The target is the large ribosomal subunit protein uL18 from Candidatus Gottesmanbacteria, possibly one domain of it.

Target sequence: MFGKLTKRQLQSKRKKRVRARISGTKDRPRLSISKTNYALYAQLIDDTKHAVFCGFTVKGKNITAAKKLGDVIIKETLKRKIKSVVFDRSANRYHGVVKQIADTIRAGGIKL

Starting antibody, VH and VL, the first baseline: VH: EVQLQQSGPELVKPGASVKISCKASGYDFDYYIMNWMKQSPEKSLEWIGEINPGFGDTTDNQKFKAKATLTVDKSSSTAYMQLKSLTSEDSAVYYCARGFLDYWGQGTSVTVSS VL: DIVLTQSPASLAVSLGQRATISCRASESISDGYESELQWYQQKPGQPPKVLIYAADNLASGVPARFSGSGSGTDFSLNIHPVEEDDIAMYFCQQRSTDPQTFGGGTKLEIK

Modelled complex:
Amino acid sequence: MFGKLTKRQLQSKRKKRVRARISGTKDRPRLSISKTNYALYAQLIDDTKHAVFCGFTVKGKNITAAKKLGDVIIKETLKRKIKSVVFDRSANRYHGVVKQIADTIRAGGIKL
Amino acid sequence: EVQLQQSGPELVKPGASVKISCKASGYDFDYYIMNWMKQSPEKSLEWIGEINPGFGDTTDNQKFKAKATLTVDKSSSTAYMQLKSLTSEDSAVYYCARGFLDYWGQGTSVTVSS
Amino acid sequence: DIVLTQSPASLAVSLGQRATISCRASESISDGYESELQWYQQKPGQPPKVLIYAADNLASGVPARFSGSGSGTDFSLNIHPVEEDDIAMYFCQQRSTDPQTFGGGTKLEIK
Repeated sequence: MFGKLTKRQLQSKRKKRVRARISGTKDRPRLSISKTNYALYAQLIDDTKHAVFCGFTVKGKNITAAKKLGDVIIKETLKRKIKSVVFDRSANRYHGVVKQIADTIRAGGIKL
Repeated sequence: EVQLQQSGPELVKPGASVKISCKASGYDFDYYIMNWMKQSPEKSLEWIGEINPGFGDTTDNQKFKAKATLTVDKSSSTAYMQLKSLTSEDSAVYYCARGFLDYWGQGTSVTVSS
Repeated sequence: DIVLTQSPASLAVSLGQRATISCRASESISDGYESELQWYQQKPGQPPKVLIYAADNLASGVPARFSGSGSGTDFSLNIHPVEEDDIAMYFCQQRSTDPQTFGGGTKLEIK
């Protein structure tokens, strides 16, 4: 056993620490980003009510798909009069496609 | 090509109102929040507020809430800022800028003189 | 309101050398990934032009001799090598907390 924590416990602790700073509300929802083998997903979440306002999916995982997803997110957030979100990359690294989603949303003026 | 074209210079008397226009072209007006800034003659920039062009809702800097009213006309892709009850302290260059302030209008000079 | 304090107010640098401009925030503007801190260049008679966004990202079309760094409350803009075209005012700005606020500016000159 490594020190006081196993590999699984260390991984869980890192994930818990990230989530401790990320919580969405109705007016500043959590924007959760996920990737699969074939698609990009996002959700707008009110953590105070355990409610998902909407989900988004775009086929593909390249920069073009990231920009499309960002545009759809901008449109929906502005329609709902939302001006800021809590960006939640989950376990994804903040670069490439995930960063492009954030940059596209930022370009619309939505605070991350 | 993204462009923000502002209305021309204003020379006005104290107590008057002015309405500055900012006409957007080269992008989808509805996808980008429009911001307004004040730049005083020797100085720093101040954020006045922002407007959602699709629905007209605003977030205002409290300092300017009684001074400035932000509106949009979607059909002409034009944002407006009305400044009221002008004093010499309102003499400045006023800018519109979209989104995270990556594109700015050319500025509108407002001069308040007796 | 988050106050941004720039230093120095004026800076003279030889061509080809490094210019460093500091921006200090009265409160942290970090969100855990990136700080919503931007840098602008403004030449006389022109609107500001964004150089750096989110503390250290180079804006489109901006030369690589510009760079940003910092997090939390302390941020810097670096220009290396300084060229004659860089004579301008430079401003920092935070977008993290409303009202958005700007630094007081730094004038860069060539000596």

The structures and the verdicts on binding are all computed, the verdicts from predicted interfaces; none is measured.

Do the mutations VH Asp30→Tyr (CDR-H1), VL Tyr33→Leu (CDR-L1) and VL Asn57→Tyr (CDR-L2), made together, strengthen or weaken the complex with the target?

Result: They are predicted to weaken it, by a large margin, so the baseline stays as it was. In the baseline, VH Asp30 only grazes target Leu78, VL Tyr33 lies against target Arg89, and VL Asn57 hydrogen-bonds to target Lys99. With all three changed, the model finds no placement it trusts, so the new contacts cannot be read. One possible factor is size: Tyr is much bulkier than the Asn it replaces at VL 57. The trio does not show which mutation does the damage.

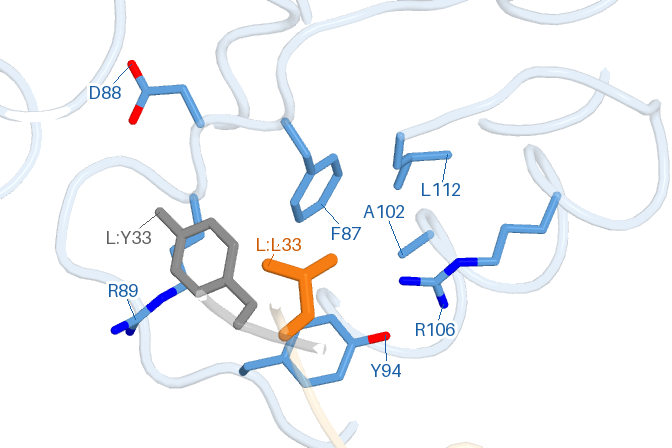
VL Tyr33→Leu near target Phe87, Arg89 and Tyr94, with the old side chain in gray, the new one in orange and the target's residues in blue. Each close-up shows one of several predicted models, with close polar atoms joined by dashes; the text follows the consensus of the predictions, so the two can differ.

Evaluate how VL Tyr53→His (framework), VL Asn57→His (CDR-L2) and VL Asp98→Glu (CDR-L3) together affect this binder compared with the baseline, still the starting antibody.

Result: The new design probably underperforms the baseline, and by a lot; nothing is carried forward. VL Tyr53 hydrogen-bonds to target Asp103 and packs against it and Arg106. VL Asn57 hydrogen-bonds to target Lys99, and VL Asp98 forms a salt bridge with target Lys111. All three contacts become uncertain, because the mutated complex has no dependable predicted arrangement. Glu keeps the negative charge of Asp98, so loss of charge there is an unlikely explanation. The contacts do not say more.

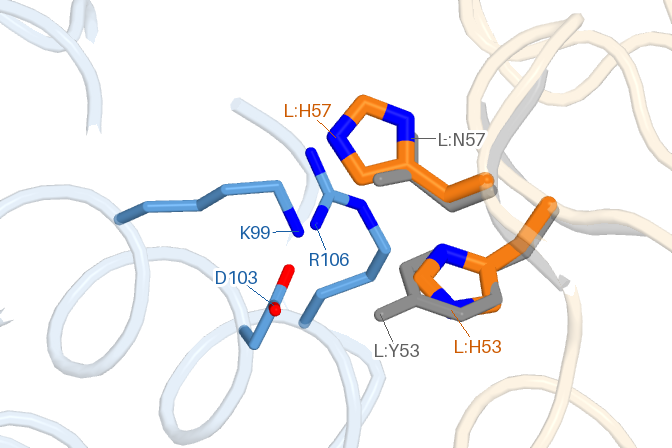
VL Tyr53→His and Asn57→His, laid onto the earlier design's pose, near target Lys99, Asp103 and Arg106.

If VH Asp57→Glu (CDR-H2), VL Tyr33→Met (CDR-L1) and VL Glu36→Asp (CDR-L1) were made together in the starting antibody, would you call the result a stronger or weaker binder?

Result: Much weaker, according to the prediction, and the baseline is kept. Here the new contacts can be read. VH Glu57 still packs against target Lys81 but loses the salt bridge that Asp57 makes with target Lys83. VL Asp36 has only a marginal contact with target Arg106, where Glu36 forms a salt bridge. VL Met33 leaves target Arg89 and packs on Phe87 and Tyr94. Elsewhere, VH Phe55 no longer packs on target Leu78. The two lost salt bridges plausibly contribute to the drop, though the mutations are not separated.

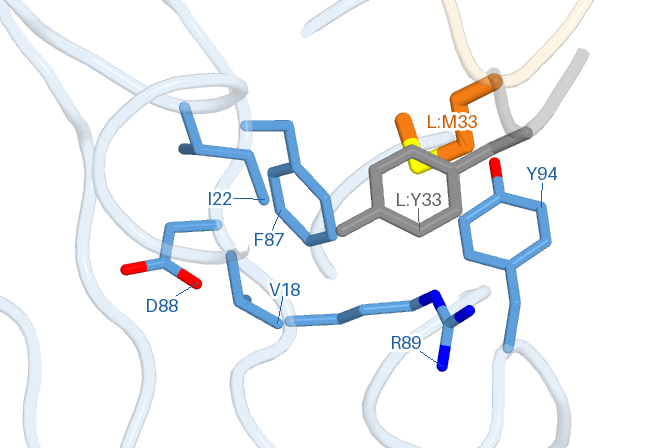
VL Tyr33→Met near target Phe87, Arg89 and Tyr94.

How is the thermodynamic favourability of binding affected by VL Tyr33→Leu alone, in CDR-L1 of the starting antibody?

Result: It is predicted to go up, a plain improvement, and Leu33 joins the baseline. Tyr33 packs against target Arg89, whereas Leu33 packs against Phe87 and Tyr94. A greasy side chain probably suits those two aromatic neighbours better than it would a charged Arg. The gain comes despite the loss of the salt bridge between VH Glu50 and target Lys111. It also suggests that Leu33 by itself is not what spoils the first trio.

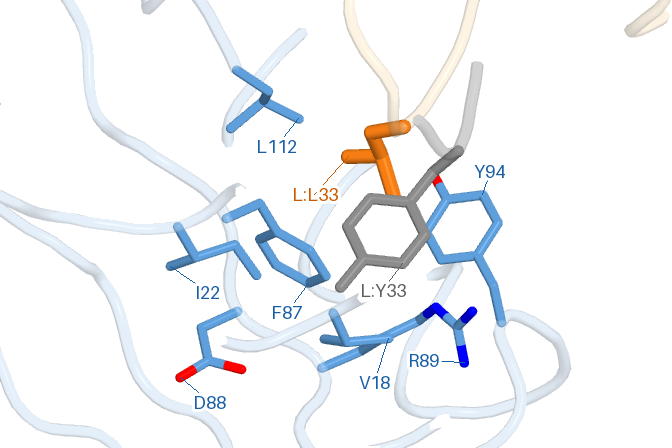
VL Tyr33→Leu near target Phe87, Arg89, Tyr94 and Leu112.

Does VL Leu33→Asn, at the position just changed, hurt the binder's binding?

Result: No, binding is predicted to be essentially unchanged, and the baseline keeps Leu33. The contacts, however, change a good deal. Leu33 packs on target Phe87 and Tyr94; the Asn33 side chain instead hydrogen-bonds to the target's backbone at Val85, Phe87 and Leu112, and packs on Leu112. Nearby, VL Glu34 loses its hydrogen bond to target Tyr94. A likely reading is that the new polar contacts roughly offset the lost nonpolar packing.

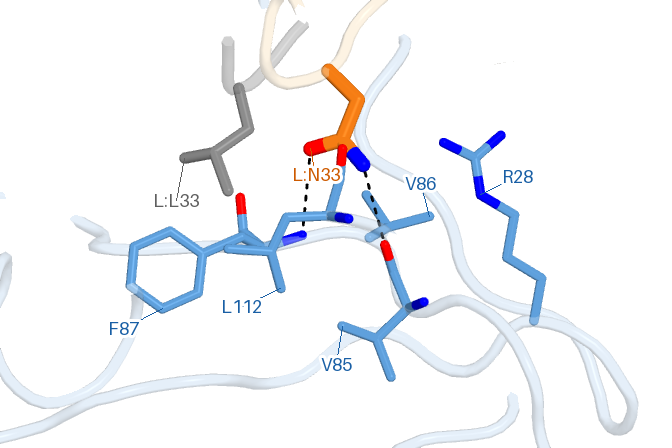
VL Leu33→Asn, with the old binder laid onto the new pose, near target Val85, Phe87 and Leu112.

Does VL Ser96→Gln, in CDR-L3, strengthen or weaken the complex with the target?

Result: It is predicted to do neither, and Ser96 stays in the baseline. Ser96 has only a slight contact with target Lys111; Gln96 touches Lys111 and Leu112 just as lightly. VL Arg95 next door gains a hydrogen bond from its side chain to the backbone of target Gly109, yet the overall verdict does not move. The side chain at 96 probably sits at the margin of the interface, where a longer polar group has little to grip.

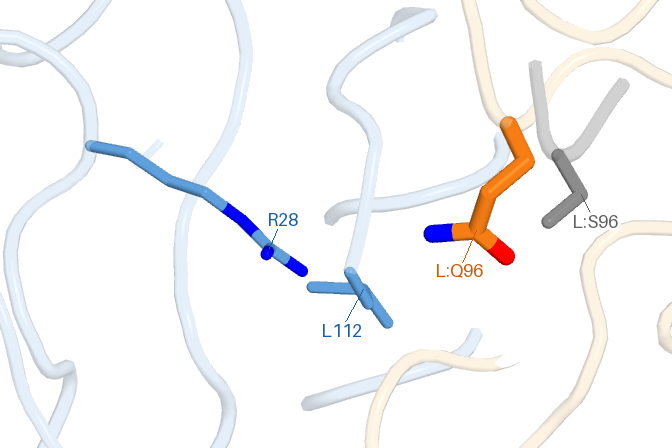
VL Ser96→Gln near target Arg28 and Leu112.

Evaluate how VH Ile33→Leu (CDR-H1), VH Phe55→Tyr (CDR-H2) and VL Asp31→Thr (CDR-L1) together affect this binder compared with the baseline, which carries VL Leu33.

Result: The new design probably outperforms the baseline, a plain gain, and all three mutations are carried forward. VH Leu33 keeps Ile33's packing on target Leu78 and Gly109 and its backbone-to-backbone hydrogen bond with Gly108, and adds packing on Lys83. VH Tyr55 still covers target Leu78 and Lys79, as Phe55 does. VL Asp31 scarcely meets target Arg28, while the Thr31 side chain hydrogen-bonds to the backbone of target Leu112. The backbone hydrogen bond from VH Thr58 to target Lys83 is lost. The added contacts may explain the gain, but it belongs to the trio.

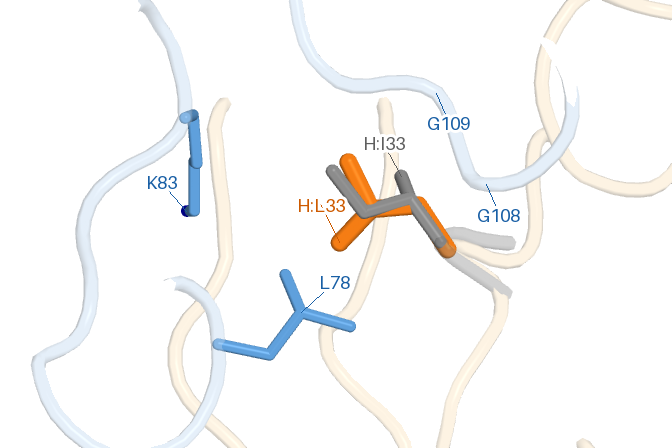
VH Ile33→Leu near target Leu78, Lys83, Gly108 and Gly109.

If VH Asn52→Val, in CDR-H2, were made in this improved baseline, would you call the result a stronger or weaker binder?

Result: Weaker, by prediction, and plainly so; Asn52 is retained. Asn52 packs on target Leu78 and also hydrogen-bonds to that residue's backbone through its side chain. Val52 keeps the packing but has no polar group with which to make the hydrogen bond, which probably accounts for the loss. Two backbone hydrogen bonds appear elsewhere, from VH Thr58 to target Lys83 and between VH Phe100 and target Ala107, yet they do not rescue the verdict.

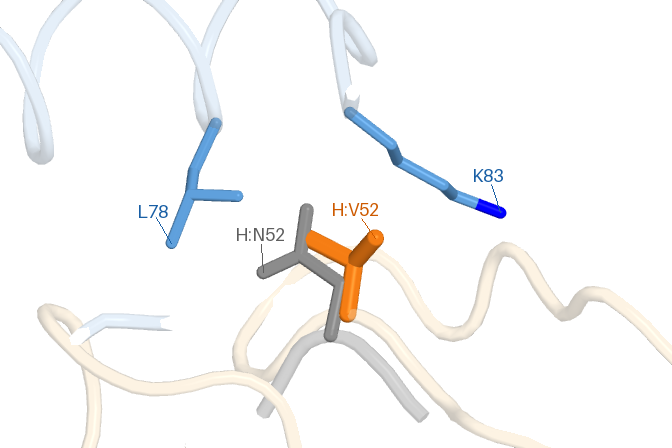
VH Asn52→Val near target Leu78 and Lys83.

How is the thermodynamic favourability of binding affected by VH Phe100→Tyr (CDR-H3), VL Leu33→Tyr and VL Glu34→Asp (both CDR-L1), made together?

Result: It is predicted to be unaffected, so none of the three is adopted. VH Tyr100 keeps Phe100's packing on target Arg106 and Ala107 and adds a backbone-to-backbone hydrogen bond with Ala107. VL Tyr33 packs on target Phe87, Arg89 and Tyr94, giving up Leu33's contact with Leu112. VL Asp34 preserves Glu34's hydrogen bond to target Tyr94 and its salt bridge with Arg106. The replacements are chemically close at VH 100 and VL 34, which may be why little changes overall, though small opposing effects could be hidden.

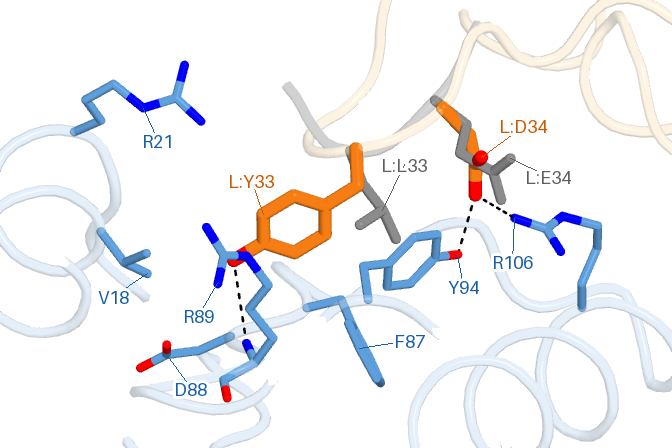
VL Leu33→Tyr and Glu34→Asp near target Phe87, Arg89, Tyr94 and Arg106.

Do VH Leu33→Ala (CDR-H1), VH Tyr55→Arg (CDR-H2) and VL Glu34→Asn (CDR-L1) together hurt the binder's binding?

Result: Yes, they are predicted to hurt binding badly, and the baseline is unchanged. Leu33 packs on target Leu78, Lys83 and Gly109, Tyr55 lies over Leu78 and Lys79, and VL Glu34 pairs with Arg106. After the mutations, the predicted complex is too uncertain to show what replaces these contacts. Charge offers a plausible reason: Arg55 brings a positive group towards target Lys79, while Asn34 removes a negative one opposite Arg106. The share of each mutation stays unknown.

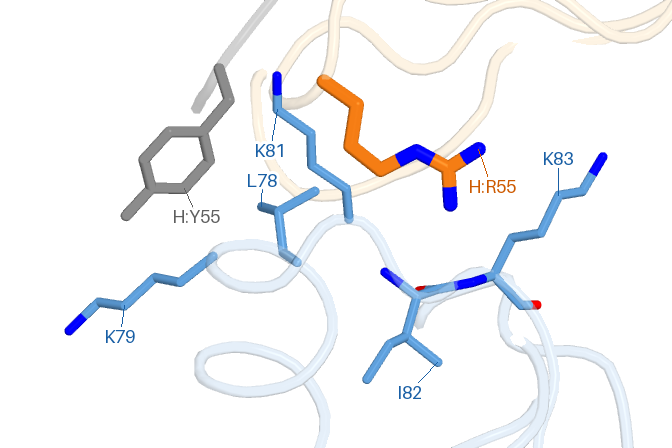
VH Tyr55→Arg near target Leu78, Lys79, Lys81 and Lys83.

Do VH Tyr55→Glu, VH Thr59→Gln (both CDR-H2) and VL Asn57→Trp (CDR-L2) together strengthen or weaken the complex with the target?

Result: They are predicted to weaken it greatly, and the baseline carries on as before. Tyr55 packs on target Leu78 and Lys79, VH Thr59 hydrogen-bonds to Lys83, and VL Asn57 hydrogen-bonds to Lys99. The mutated design yields no trustworthy binding arrangement. A negative Glu55 might be expected to suit nearby Lys79, so charge alone does not explain the result, and the contacts do not reveal which of the three is to blame.

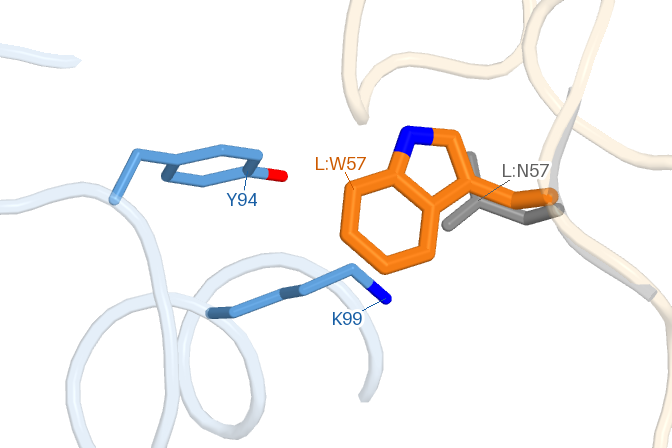
VL Asn57→Trp, laid onto the earlier design's pose, near target Tyr94 and Lys99.

Evaluate how VH Gly99→Tyr, a single mutation in CDR-H3, affects this binder compared with the baseline.

Result: The new design probably underperforms the baseline by a wide margin, and Gly99 stays. Gly99 has no side chain and makes only light contact with target Ala107, Gly108 and Gly109. With Tyr there, the model can no longer place the binder with confidence. Because this mutation stands alone, the predicted loss belongs to it. The likeliest cause is bulk: a large aromatic ring is added where the baseline has almost nothing.

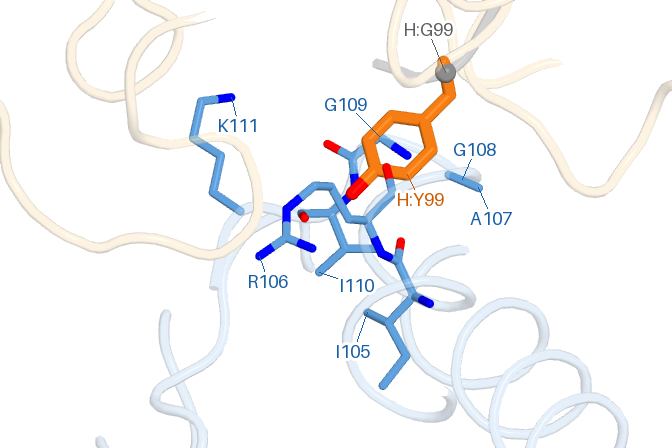
VH Gly99→Tyr, laid onto the earlier design's pose, near target Ala107, Gly108 and Gly109.

If VH Leu33→Asn (CDR-H1), VH Asn52→Asp (CDR-H2) and VL Leu33→Asp (CDR-L1) were made together, would you call the result a stronger or weaker binder?

Result: Far weaker, as modelled, and no mutation is kept. VH Leu33 packs on target Leu78, Lys83 and Gly109; VH Asn52 packs on Leu78 and hydrogen-bonds to its backbone; VL Leu33 packs on Phe87, Tyr94 and Leu112. No reliable pose emerges for the mutant. Putting polar or charged groups in place of two Leu side chains probably costs nonpolar packing, but the trio cannot be divided into separate effects.

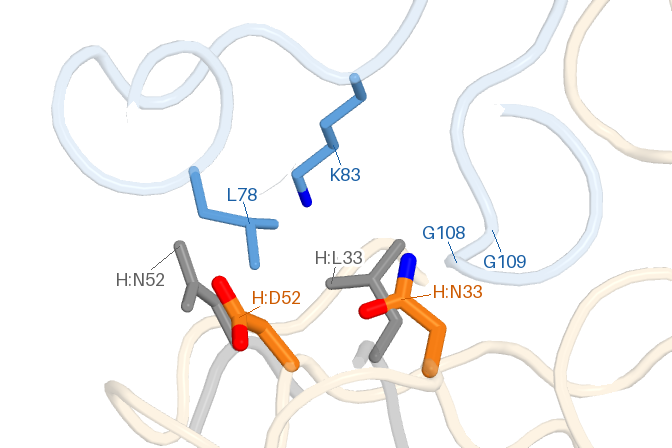
VH Leu33→Asn and Asn52→Asp near target Leu78, Lys83, Gly108 and Gly109.

How is the thermodynamic favourability of binding affected by VH Leu33→Ser (CDR-H1), VH Asp57→Glu (CDR-H2) and VL Tyr53→Leu (framework), made together?

Result: It is predicted to go down sharply, leaving the baseline in place. Leu33 has its packing on target Leu78, Lys83 and Gly109, Asp57 its salt bridge with Lys83, and VL Tyr53 its hydrogen bond to Asp103. The prediction for the mutant is too unsettled to trace any of them. Ser is small and polar, so it probably fills the place of Leu33 poorly, and Leu53 cannot make Tyr53's side-chain hydrogen bond. How much each contributes is not resolved.

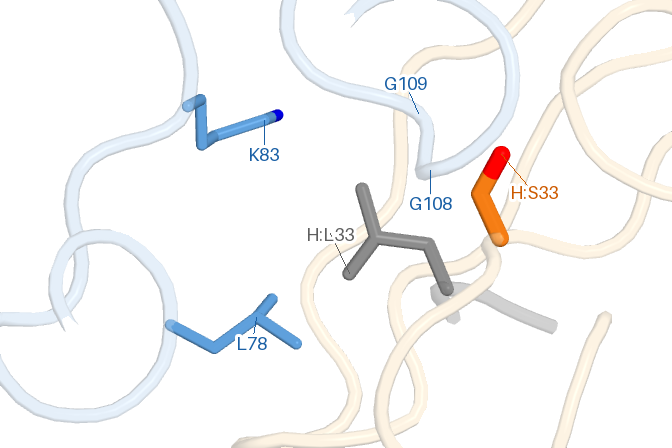
VH Leu33→Ser near target Leu78, Lys83, Gly108 and Gly109.

Do VH Gly99→Met (CDR-H3), VL Thr31→Leu (CDR-L1) and VL Arg95→Asn (CDR-L3) together hurt the binder's binding?

Result: Yes, severe harm is predicted, and the baseline survives intact. Gly99 lightly touches target Ala107, Gly108 and Gly109. The side chains of VL Thr31 and Arg95 hydrogen-bond to the target's backbone, at Leu112 and Gly109 respectively; Arg95 does so despite lying near the like-charged Arg106. The mutant's position on the target is left undefined. Bulk at VH 99 is a reasonable suspect, since Tyr alone is also predicted to fail there, but the other two mutations may add to the loss.

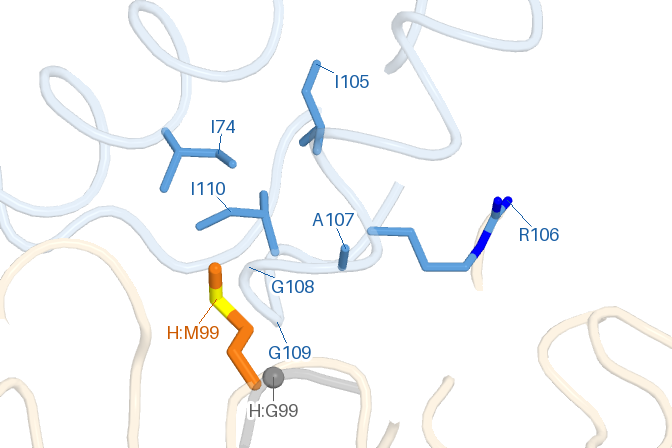
VH Gly99→Met, laid onto the earlier design's pose, near target Ala107, Gly108 and Gly109.

Do VH Tyr31→Ser (CDR-H1), VL Gly32→Asn (CDR-L1) and VL Ser96→Phe (CDR-L3) together strengthen or weaken the complex with the target?

Result: They are predicted to strengthen it, a plain improvement, and all three enter the baseline. VH Tyr31 packs on target Lys75; Ser31 hydrogen-bonds to it instead, and VH Asp28 gains a salt bridge with the same Lys. VL Gly32 has no steady contact, whereas Asn32 packs on target Ile22 and its side chain hydrogen-bonds to the backbone of Phe87. Phe96 touches Lys111 as lightly as Ser96 does. VL Glu36 loses some packing on Arg106. The new polar contacts probably help, though the gain is shared among the three.

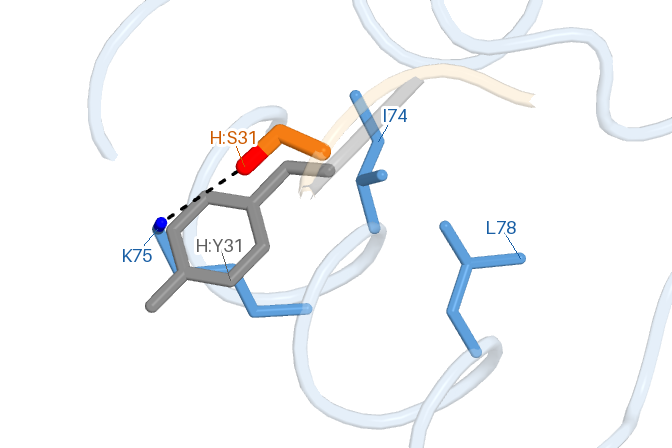
VH Tyr31→Ser near target Ile74, Lys75 and Leu78.

Evaluate how VH Asp30→Leu (CDR-H1), VH Gly99→Glu and VH Phe100→Asp (both CDR-H3) together affect this binder compared with the updated baseline.

Result: The new design probably underperforms the baseline, very markedly, and is set aside. Asp30 barely reaches target Leu78, Gly99 brushes Ala107, Gly108 and Gly109, and Phe100 packs on Arg106 and Ala107. The mutant has no well-defined predicted interface. Asp100 could in principle attract Arg106, but it lacks the aromatic surface of Phe, and that loss may matter more. The three effects remain entangled.

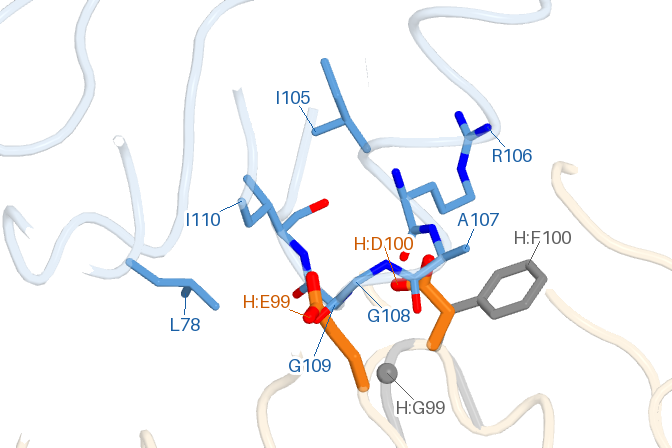
VH Gly99→Glu and Phe100→Asp, laid onto the earlier design's pose, near target Arg106, Ala107, Gly108 and Gly109.

The best design overall is therefore the baseline that last comparison leaves standing. It differs from the starting antibody by VH Tyr31→Ser, Ile33→Leu and Phe55→Tyr, and by VL Asp31→Thr, Gly32→Asn, Tyr33→Leu and Ser96→Phe, and it is predicted to bind far better.

Final design, VH and VL: VH: EVQLQQSGPELVKPGASVKISCKASGYDFDSYLMNWMKQSPEKSLEWIGEINPGYGDTTDNQKFKAKATLTVDKSSSTAYMQLKSLTSEDSAVYYCARGFLDYWGQGTSVTVSS VL: DIVLTQSPASLAVSLGQRATISCRASESISTNLESELQWYQQKPGQPPKVLIYAADNLASGVPARFSGSGSGTDFSLNIHPVEEDDIAMYFCQQRFTDPQTFGGGTKLEIK

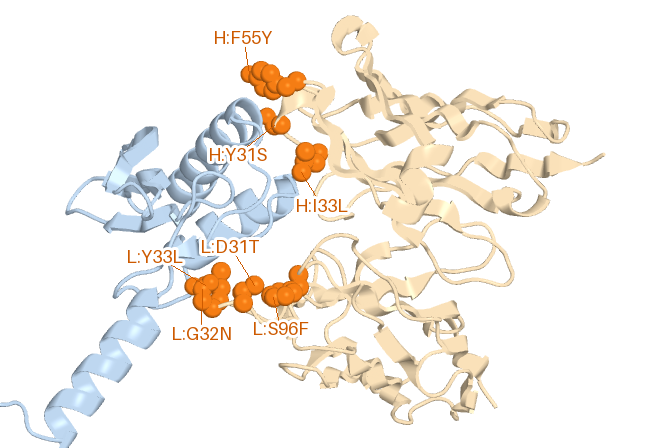
The whole final complex, with the target in pale blue, the binder in pale orange and the side chains that differ from the start as orange spheres.

What does this target want from a binder? Its site mixes positive Lys and Arg side chains with nonpolar patches and exposed backbone, and the predictions favor a binder that answers all three.

For the positive charges, they favor acids at VH 57 and at VL 34, 36 and 98, facing target Lys83, Arg106 and Lys111. Length may matter: VH Asp57→Glu and VL Glu36→Asp appear only in failing groups, although VL 34 tolerates Asp within a neutral trio.

For the nonpolar patches, they favor Leu at VH 33 and an aromatic at VH 55 and VH 100. Ala, Asn and Ser at VH 33, and Arg and Glu at VH 55, all occur in failing groups. At VL 33, Leu alone improves on Tyr, and Asn alone matches Leu.

For the backbone and polar partners, Asn at VH 52 has the clearest support, since Val alone weakens the prediction. VL Tyr53 and Asn57 are best left alone: every group that changes either one fails, though none isolates it. Ser at VH 31, Thr at VL 31 and Asn at VL 32 arrive in improving groups, while VL 96 seems permissive.

Above all, avoid a side chain at VH 99. Tyr alone is predicted to ruin the complex, and the groups containing Met or Glu there fail too.